Scientist: The target is an NAD(P)H-binding protein from Lactococcus, possibly a single domain of it. The site spans helices, strands and loops, and the binder is a nanobody.

Target: MKIFIVGSTGRVGKSLLKSLSTTDYQIYAGARKVEQVPQYNNVKAVHFDVDWTPEEMAKQLHGIDAIINVSGSGGKSLLKVDLYGAVKLMQAAEKAEVKRFILLSTIFLFNQKNGLVPALMH

Starting nanobody: QVQLVESGGGSVQAGGSLRLSCAASGYTDSILFMAWFRQAPGKGDERVAVIETGDGYTNYADSVKGRFTISQDNAKNTVYLQMNSLKPEDTALYYCASLSLEDLFNNALNWGQGTQVTVSS

How do they meet?

Colleague: The nanobody's CDR3 lies against hydrophobic target residues, including Ile68 and Ile102. CDR1 touches the target's Phe108, CDR2 reaches its Arg11, and the framework meets the loop around its Lys113. Numbering is sequential along each chain, not an antibody scheme. Structures and changes in binding alike are predicted, not measured.

Scientist: Call the best design so far the parent. What happens with asparagine 107 to glutamine and alanine 108 to proline?

Colleague: This variant is expected to reduce affinity. In CDR3, the backbone of Asn107 hydrogen-bonds to target Asn111, which Ala108 only grazes. Proline might distort that backbone, but the variant cannot be placed reliably.

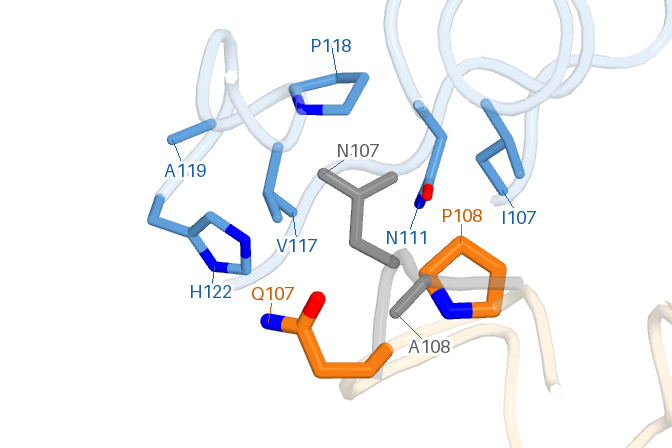
Asparagine 107 to glutamine and alanine 108 to proline on the parent's pose, old side chains gray and new orange, with target residues such as Ile107 and Asn111 blue. Each close-up shows one of several predicted models, with close polar atoms joined by dashes; the text goes by what most predictions agree on, which may be fewer bonds.

Scientist: And aspartate 55 to asparagine, leucine 99 to tryptophan and phenylalanine 105 to glutamate?

Colleague: They are expected to reduce affinity too. The parent's Asp55 forms a salt bridge with target Arg11, Leu99 touches target Ile107 and Phe108, and Phe105 nestles among target Met1, Ile3, Tyr25, Ile68 and Ile102. A charge probably suits that hydrophobic patch poorly, though the new pose is uncertain.

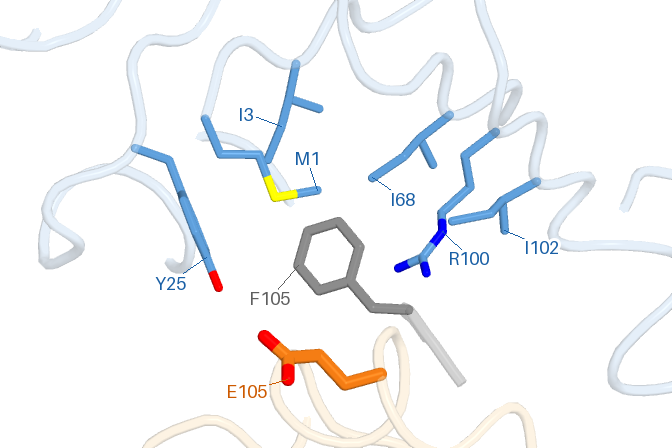
Phenylalanine 105 to glutamate on the parent's pose, near target Ile3, Tyr25 and Ile68.

Scientist: What about glutamate 52 to leucine, tyrosine 57 to leucine and glutamate 102 to valine?

Colleague: These are expected to enhance affinity, and all enter the parent. In CDR2, Leu52 rests against target Val12 and Ser15, which glutamate only brushed. Leu57 keeps tyrosine's contact with target Arg11 and adds Leu78, now also touched by binder Asn59. Better nonpolar packing plausibly helps. Binder position 102 has no lasting contact either way.

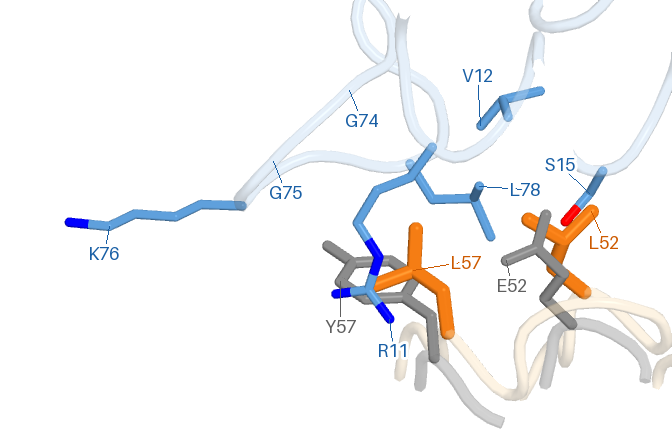
Tyrosine 57 to leucine and glutamate 52 to leucine, with target Arg11, Val12, Ser15 and Leu78.

Scientist: Asparagine 59 to valine with leucine 109 to serine?

Colleague: That pair is expected to reduce affinity sharply. The parent's Asn59 touches target Leu78, while its Leu109 covers target Ile107, Phe108 and Asn111. Small, polar serine may leave that surface uncovered, but no reliable pose shows it.

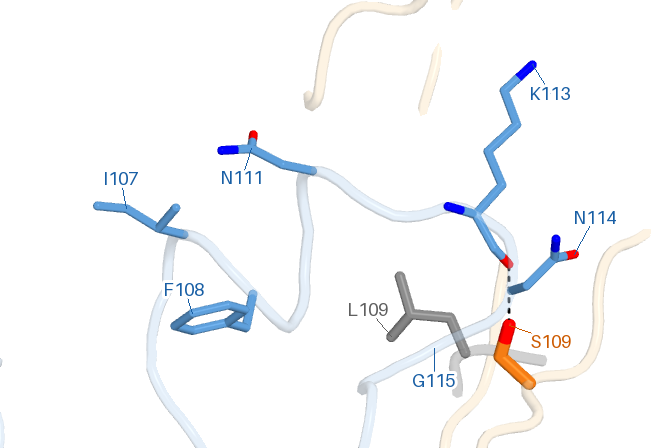
Leucine 109 to serine, beside target Ile107, Phe108 and Asn111.

Scientist: How do glycine 54 to aspartate and alanine 108 to leucine fare?

Colleague: They are expected to enhance affinity greatly, and both are kept. Where glycine hardly reached target Ser15, Asp54 in CDR2 hydrogen-bonds to it and forms a salt bridge with target Lys18. Binder position 108 still only skims the surface, so aspartate is the likelier contributor, although this variant does not separate them.

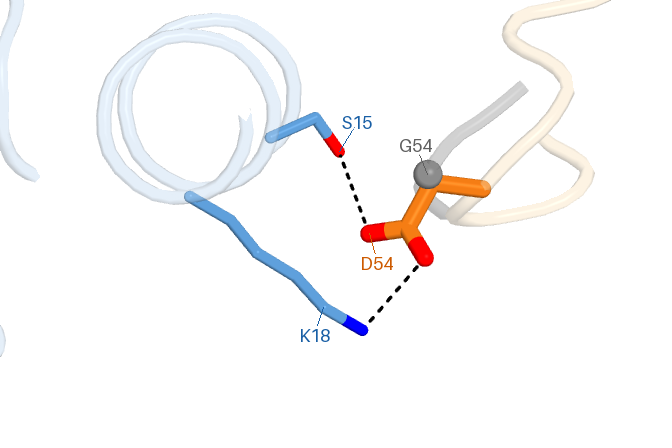
Glycine 54 to aspartate, with target Ser15 and Lys18.

Scientist: And aspartate 54 to glycine with asparagine 107 to glutamate?

Colleague: This is expected to reduce affinity substantially. Gly54 gives up the bonds to target Ser15 and Lys18. Glu107 keeps the backbone hydrogen bond to target Asn111 but loses packing against target Ile107, and binder Val50 and Asp55 lose packing too. A looser CDR2 may be responsible.

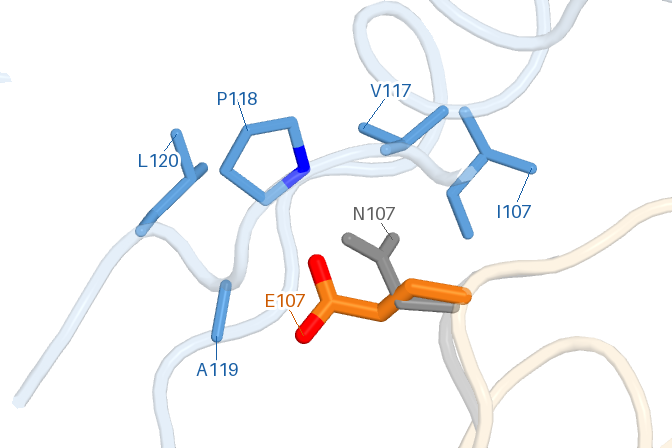
Asparagine 107 to glutamate, near target Ile107, Val117 and Leu120.

Scientist: What of aspartate 55 to arginine and leucine 101 to alanine?

Colleague: Together they are expected to reduce affinity markedly. The parent's Asp55 pairs with target Arg11, and its Leu101 meets target Leu20. With no dependable pose, I can only infer that arginine repels arginine and alanine is too short to reach.

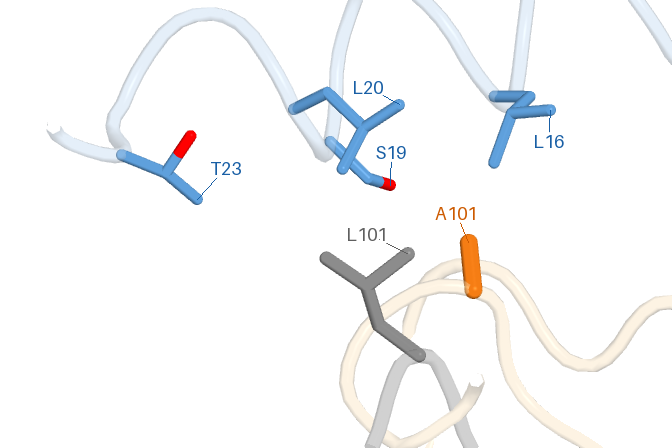
Leucine 101 to alanine, beside target Leu16, Ser19 and Leu20.

Scientist: Asparagine 106 to arginine, asparagine 107 to glutamate and leucine 108 to alanine?

Colleague: The variant is expected to enhance affinity and becomes the parent. Glu107 retains asparagine's contacts with target Ile107 and Asn111, adding packing against target Ile102 and a salt bridge with Arg100. Binder positions 106 and 108 make little or no contact, before or after. Elsewhere, binder Phe37 leaves target Phe108, and Asp54 loses its hydrogen bond to target Ser15. The new charge pair may outweigh those losses. Glu107 lacks that bridge in the variant with Gly54, so its value seems to depend on context.

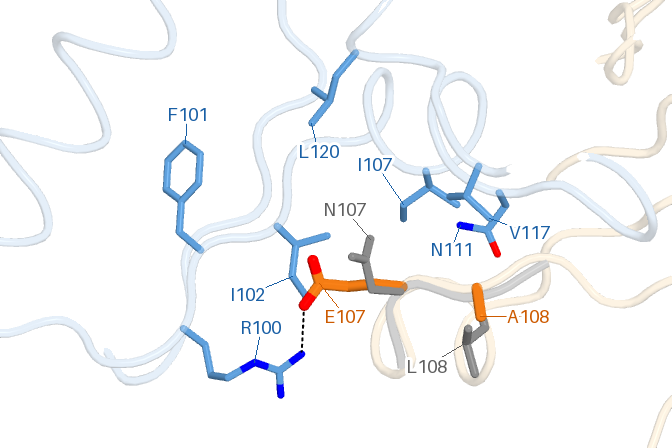
Asparagine 107 to glutamate and leucine 108 to alanine, with target Arg100, Ile102, Ile107 and Asn111.

Scientist: What follows from aspartate 55 to histidine, leucine 104 to tryptophan and glutamate 107 to lysine?

Colleague: They are expected to reduce affinity steeply. The acidic partners of target Arg11 and Arg100 both go, and a bulky ring replaces the leucine against target Ile68 and Ile102. Lost charge pairing and crowding are plausible, though the pose is unresolved.

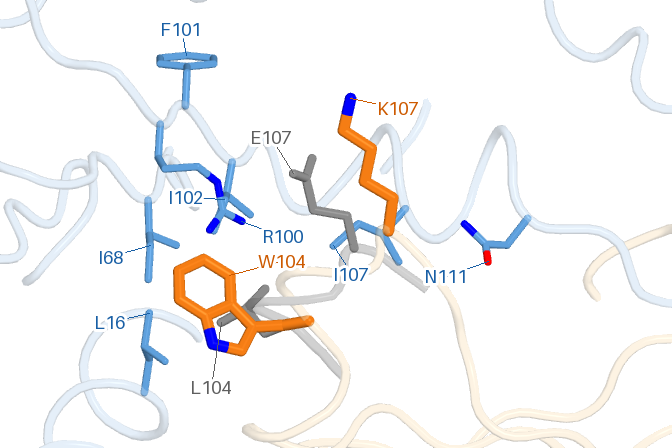
Leucine 104 to tryptophan and glutamate 107 to lysine on the parent's pose, near target Ile68, Arg100 and Ile102.

Scientist: In CDR1, leucine 32 to asparagine and phenylalanine 33 to tryptophan?

Colleague: These mutations are expected to reduce affinity considerably. The parent's Leu32 lies against target Leu16, whereas Asn32 merely brushes target Ser19. Phe33 touches target Val12, Leu104 and Phe108, but tryptophan keeps only Leu104. A larger ring need not pack better.

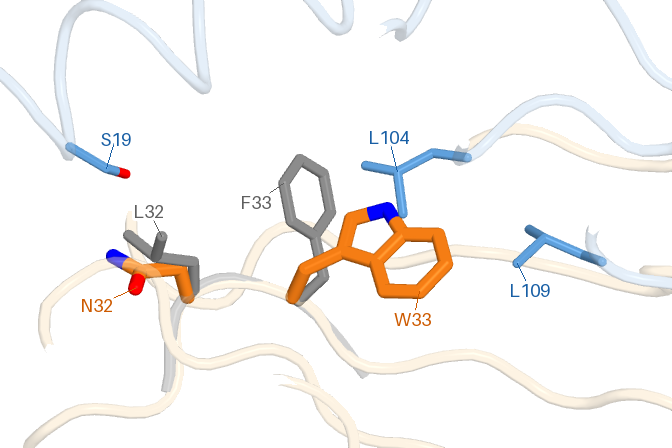
Phenylalanine 33 to tryptophan and leucine 32 to asparagine, with the parent laid onto the new pose near target Ser19, Leu104 and Leu109.

Scientist: And phenylalanine 33 to glycine with aspartate 55 to glutamate?

Colleague: That is also expected to reduce affinity greatly. Without the ring, position 33 scarcely reaches target Phe108. Glu55 touches target Arg11 but loses the salt bridge, suggesting that length matters alongside charge. Some packing appears elsewhere, such as binder Ala35 against target Phe108, apparently without compensating.

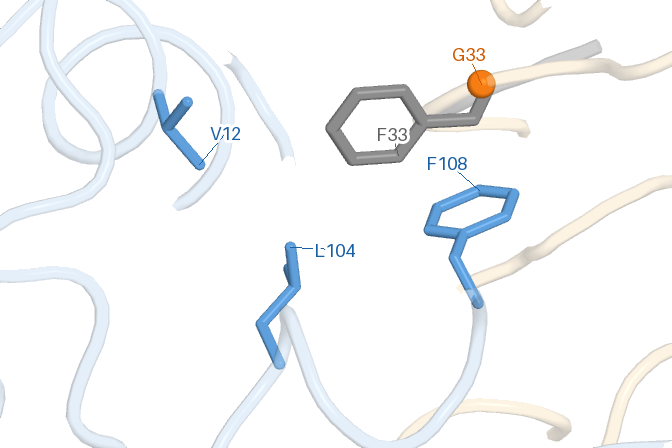
Phenylalanine 33 to glycine, with target Val12, Leu104 and Phe108.

Scientist: How about leucine 101 to valine, alanine 108 to valine and leucine 109 to histidine?

Colleague: The combination is expected to reduce affinity strongly. Val101 still meets target Ser19 and Leu20, while position 108 loses its faint contact. His109 abandons target Ile107, Phe108 and Asn111 for Val117. The pose shifts, and framework Asp45 loses its hydrogen bond to target Lys113. Binder Leu109 may therefore help seat the nanobody.

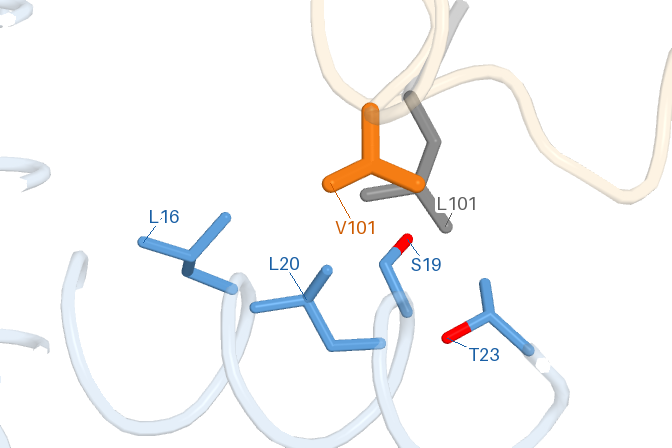
Leucine 101 to valine, beside target Ser19 and Leu20.

Scientist: Leucine 32 to alanine and glutamate 107 to asparagine?

Colleague: They are expected to reduce affinity by a wide margin. Alanine shortens the side chain touching target Leu16, and neutral asparagine cannot form a salt bridge with target Arg100. Either could matter, and there is no trustworthy pose to distinguish them.

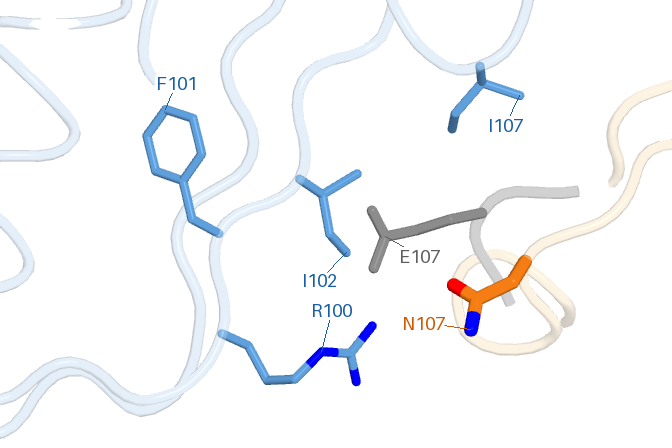
Glutamate 107 to asparagine on the parent's pose, near target Arg100, Ile102 and Ile107.

Scientist: In CDR2, valine 50 to serine, aspartate 54 to leucine and aspartate 55 to tryptophan?

Colleague: This set is expected to reduce affinity severely. In the parent, Val50 touches target Phe108, and the aspartates pair with target Lys18 and Arg11. The new arrangement is uncertain, but a polar group facing a ring and hydrophobic groups facing charges look mismatched.

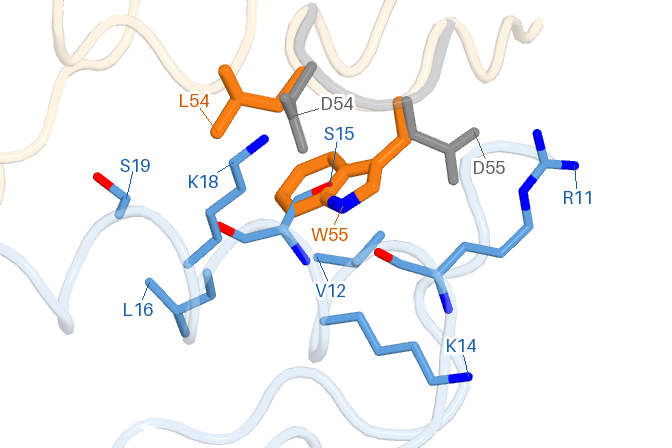
Aspartate 55 to tryptophan and aspartate 54 to leucine on the parent's pose, near target Arg11, Ser15 and Lys18.

Scientist: What about leucine 32 to threonine, leucine 57 to methionine and leucine 99 to valine?

Colleague: These are expected to reduce affinity sharply. The parent's leucines meet target Leu16, Arg11 with Gly74, and Phe108, respectively. Their shape may matter, but without a settled pose the contacts cannot explain so large a change.

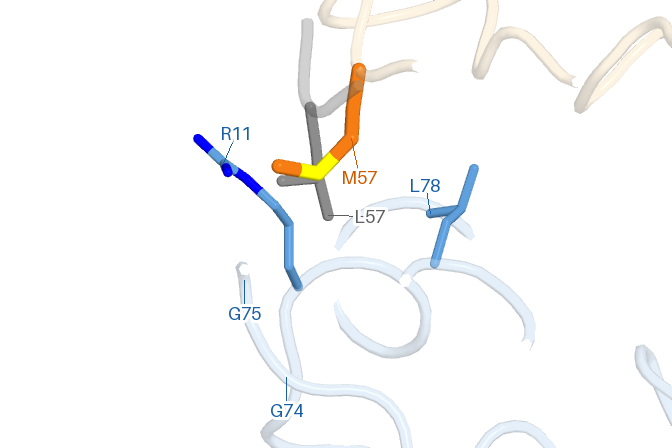
Leucine 57 to methionine, with target Arg11, Gly74 and Leu78.

Scientist: And leucine 104 to alanine with glutamate 107 to glutamine?

Colleague: The pair is expected to reduce affinity substantially. Ala104 loses target Ile68 and only grazes Ile102. Gln107 trades glutamate's contacts, including the salt bridge, for packing against target Leu109. Binder Phe33 and Phe105 also lose contacts, suggesting that the loosening spreads.

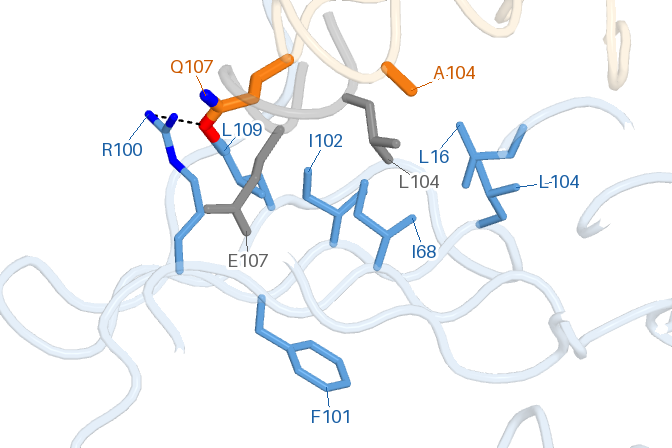
Glutamate 107 to glutamine and leucine 104 to alanine, near target Ile68, Arg100, Ile102 and Leu109.

Scientist: Which design is best overall?

Colleague: The parent carrying Leu52, Asp54, Leu57, Val102, Arg106 and Glu107, with position 108 back at alanine. Together these mutations are expected to enhance affinity greatly over the start, and the interface is predicted with confidence.

Its sequence: QVQLVESGGGSVQAGGSLRLSCAASGYTDSILFMAWFRQAPGKGDERVAVILTDDGLTNYADSVKGRFTISQDNAKNTVYLQMNSLKPEDTALYYCASLSLVDLFREALNWGQGTQVTVSS

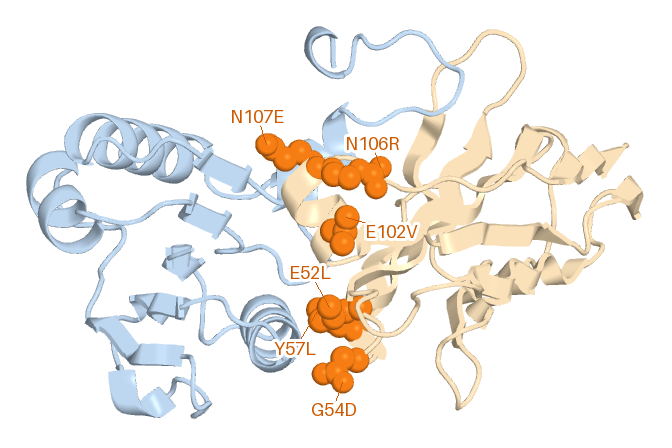
The whole final complex, target pale blue and binder pale orange, with side chains that differ from the start as orange spheres.

Scientist: So what does this target want from a binder?

Colleague: The predictions favor fitted hydrophobic packing flanked by acids. That means binder Phe33, Leu99 and Leu109 around target Phe108, binder Leu104 and Phe105 against target Ile68 and Ile102, and leucines at binder positions 32, 52 and 101 along the target's helix from Val12 to Leu20. Binder Asp54, Asp55 and Glu107 pair with target Lys18, Arg11 and Arg100, respectively, while the framework holds the target's Lys113 loop.

Because the mutations come in groups, individual roles remain inferences. Still, the predictions favor keeping those acids, and avoiding smaller, polar or much bulkier replacements at the hydrophobic positions.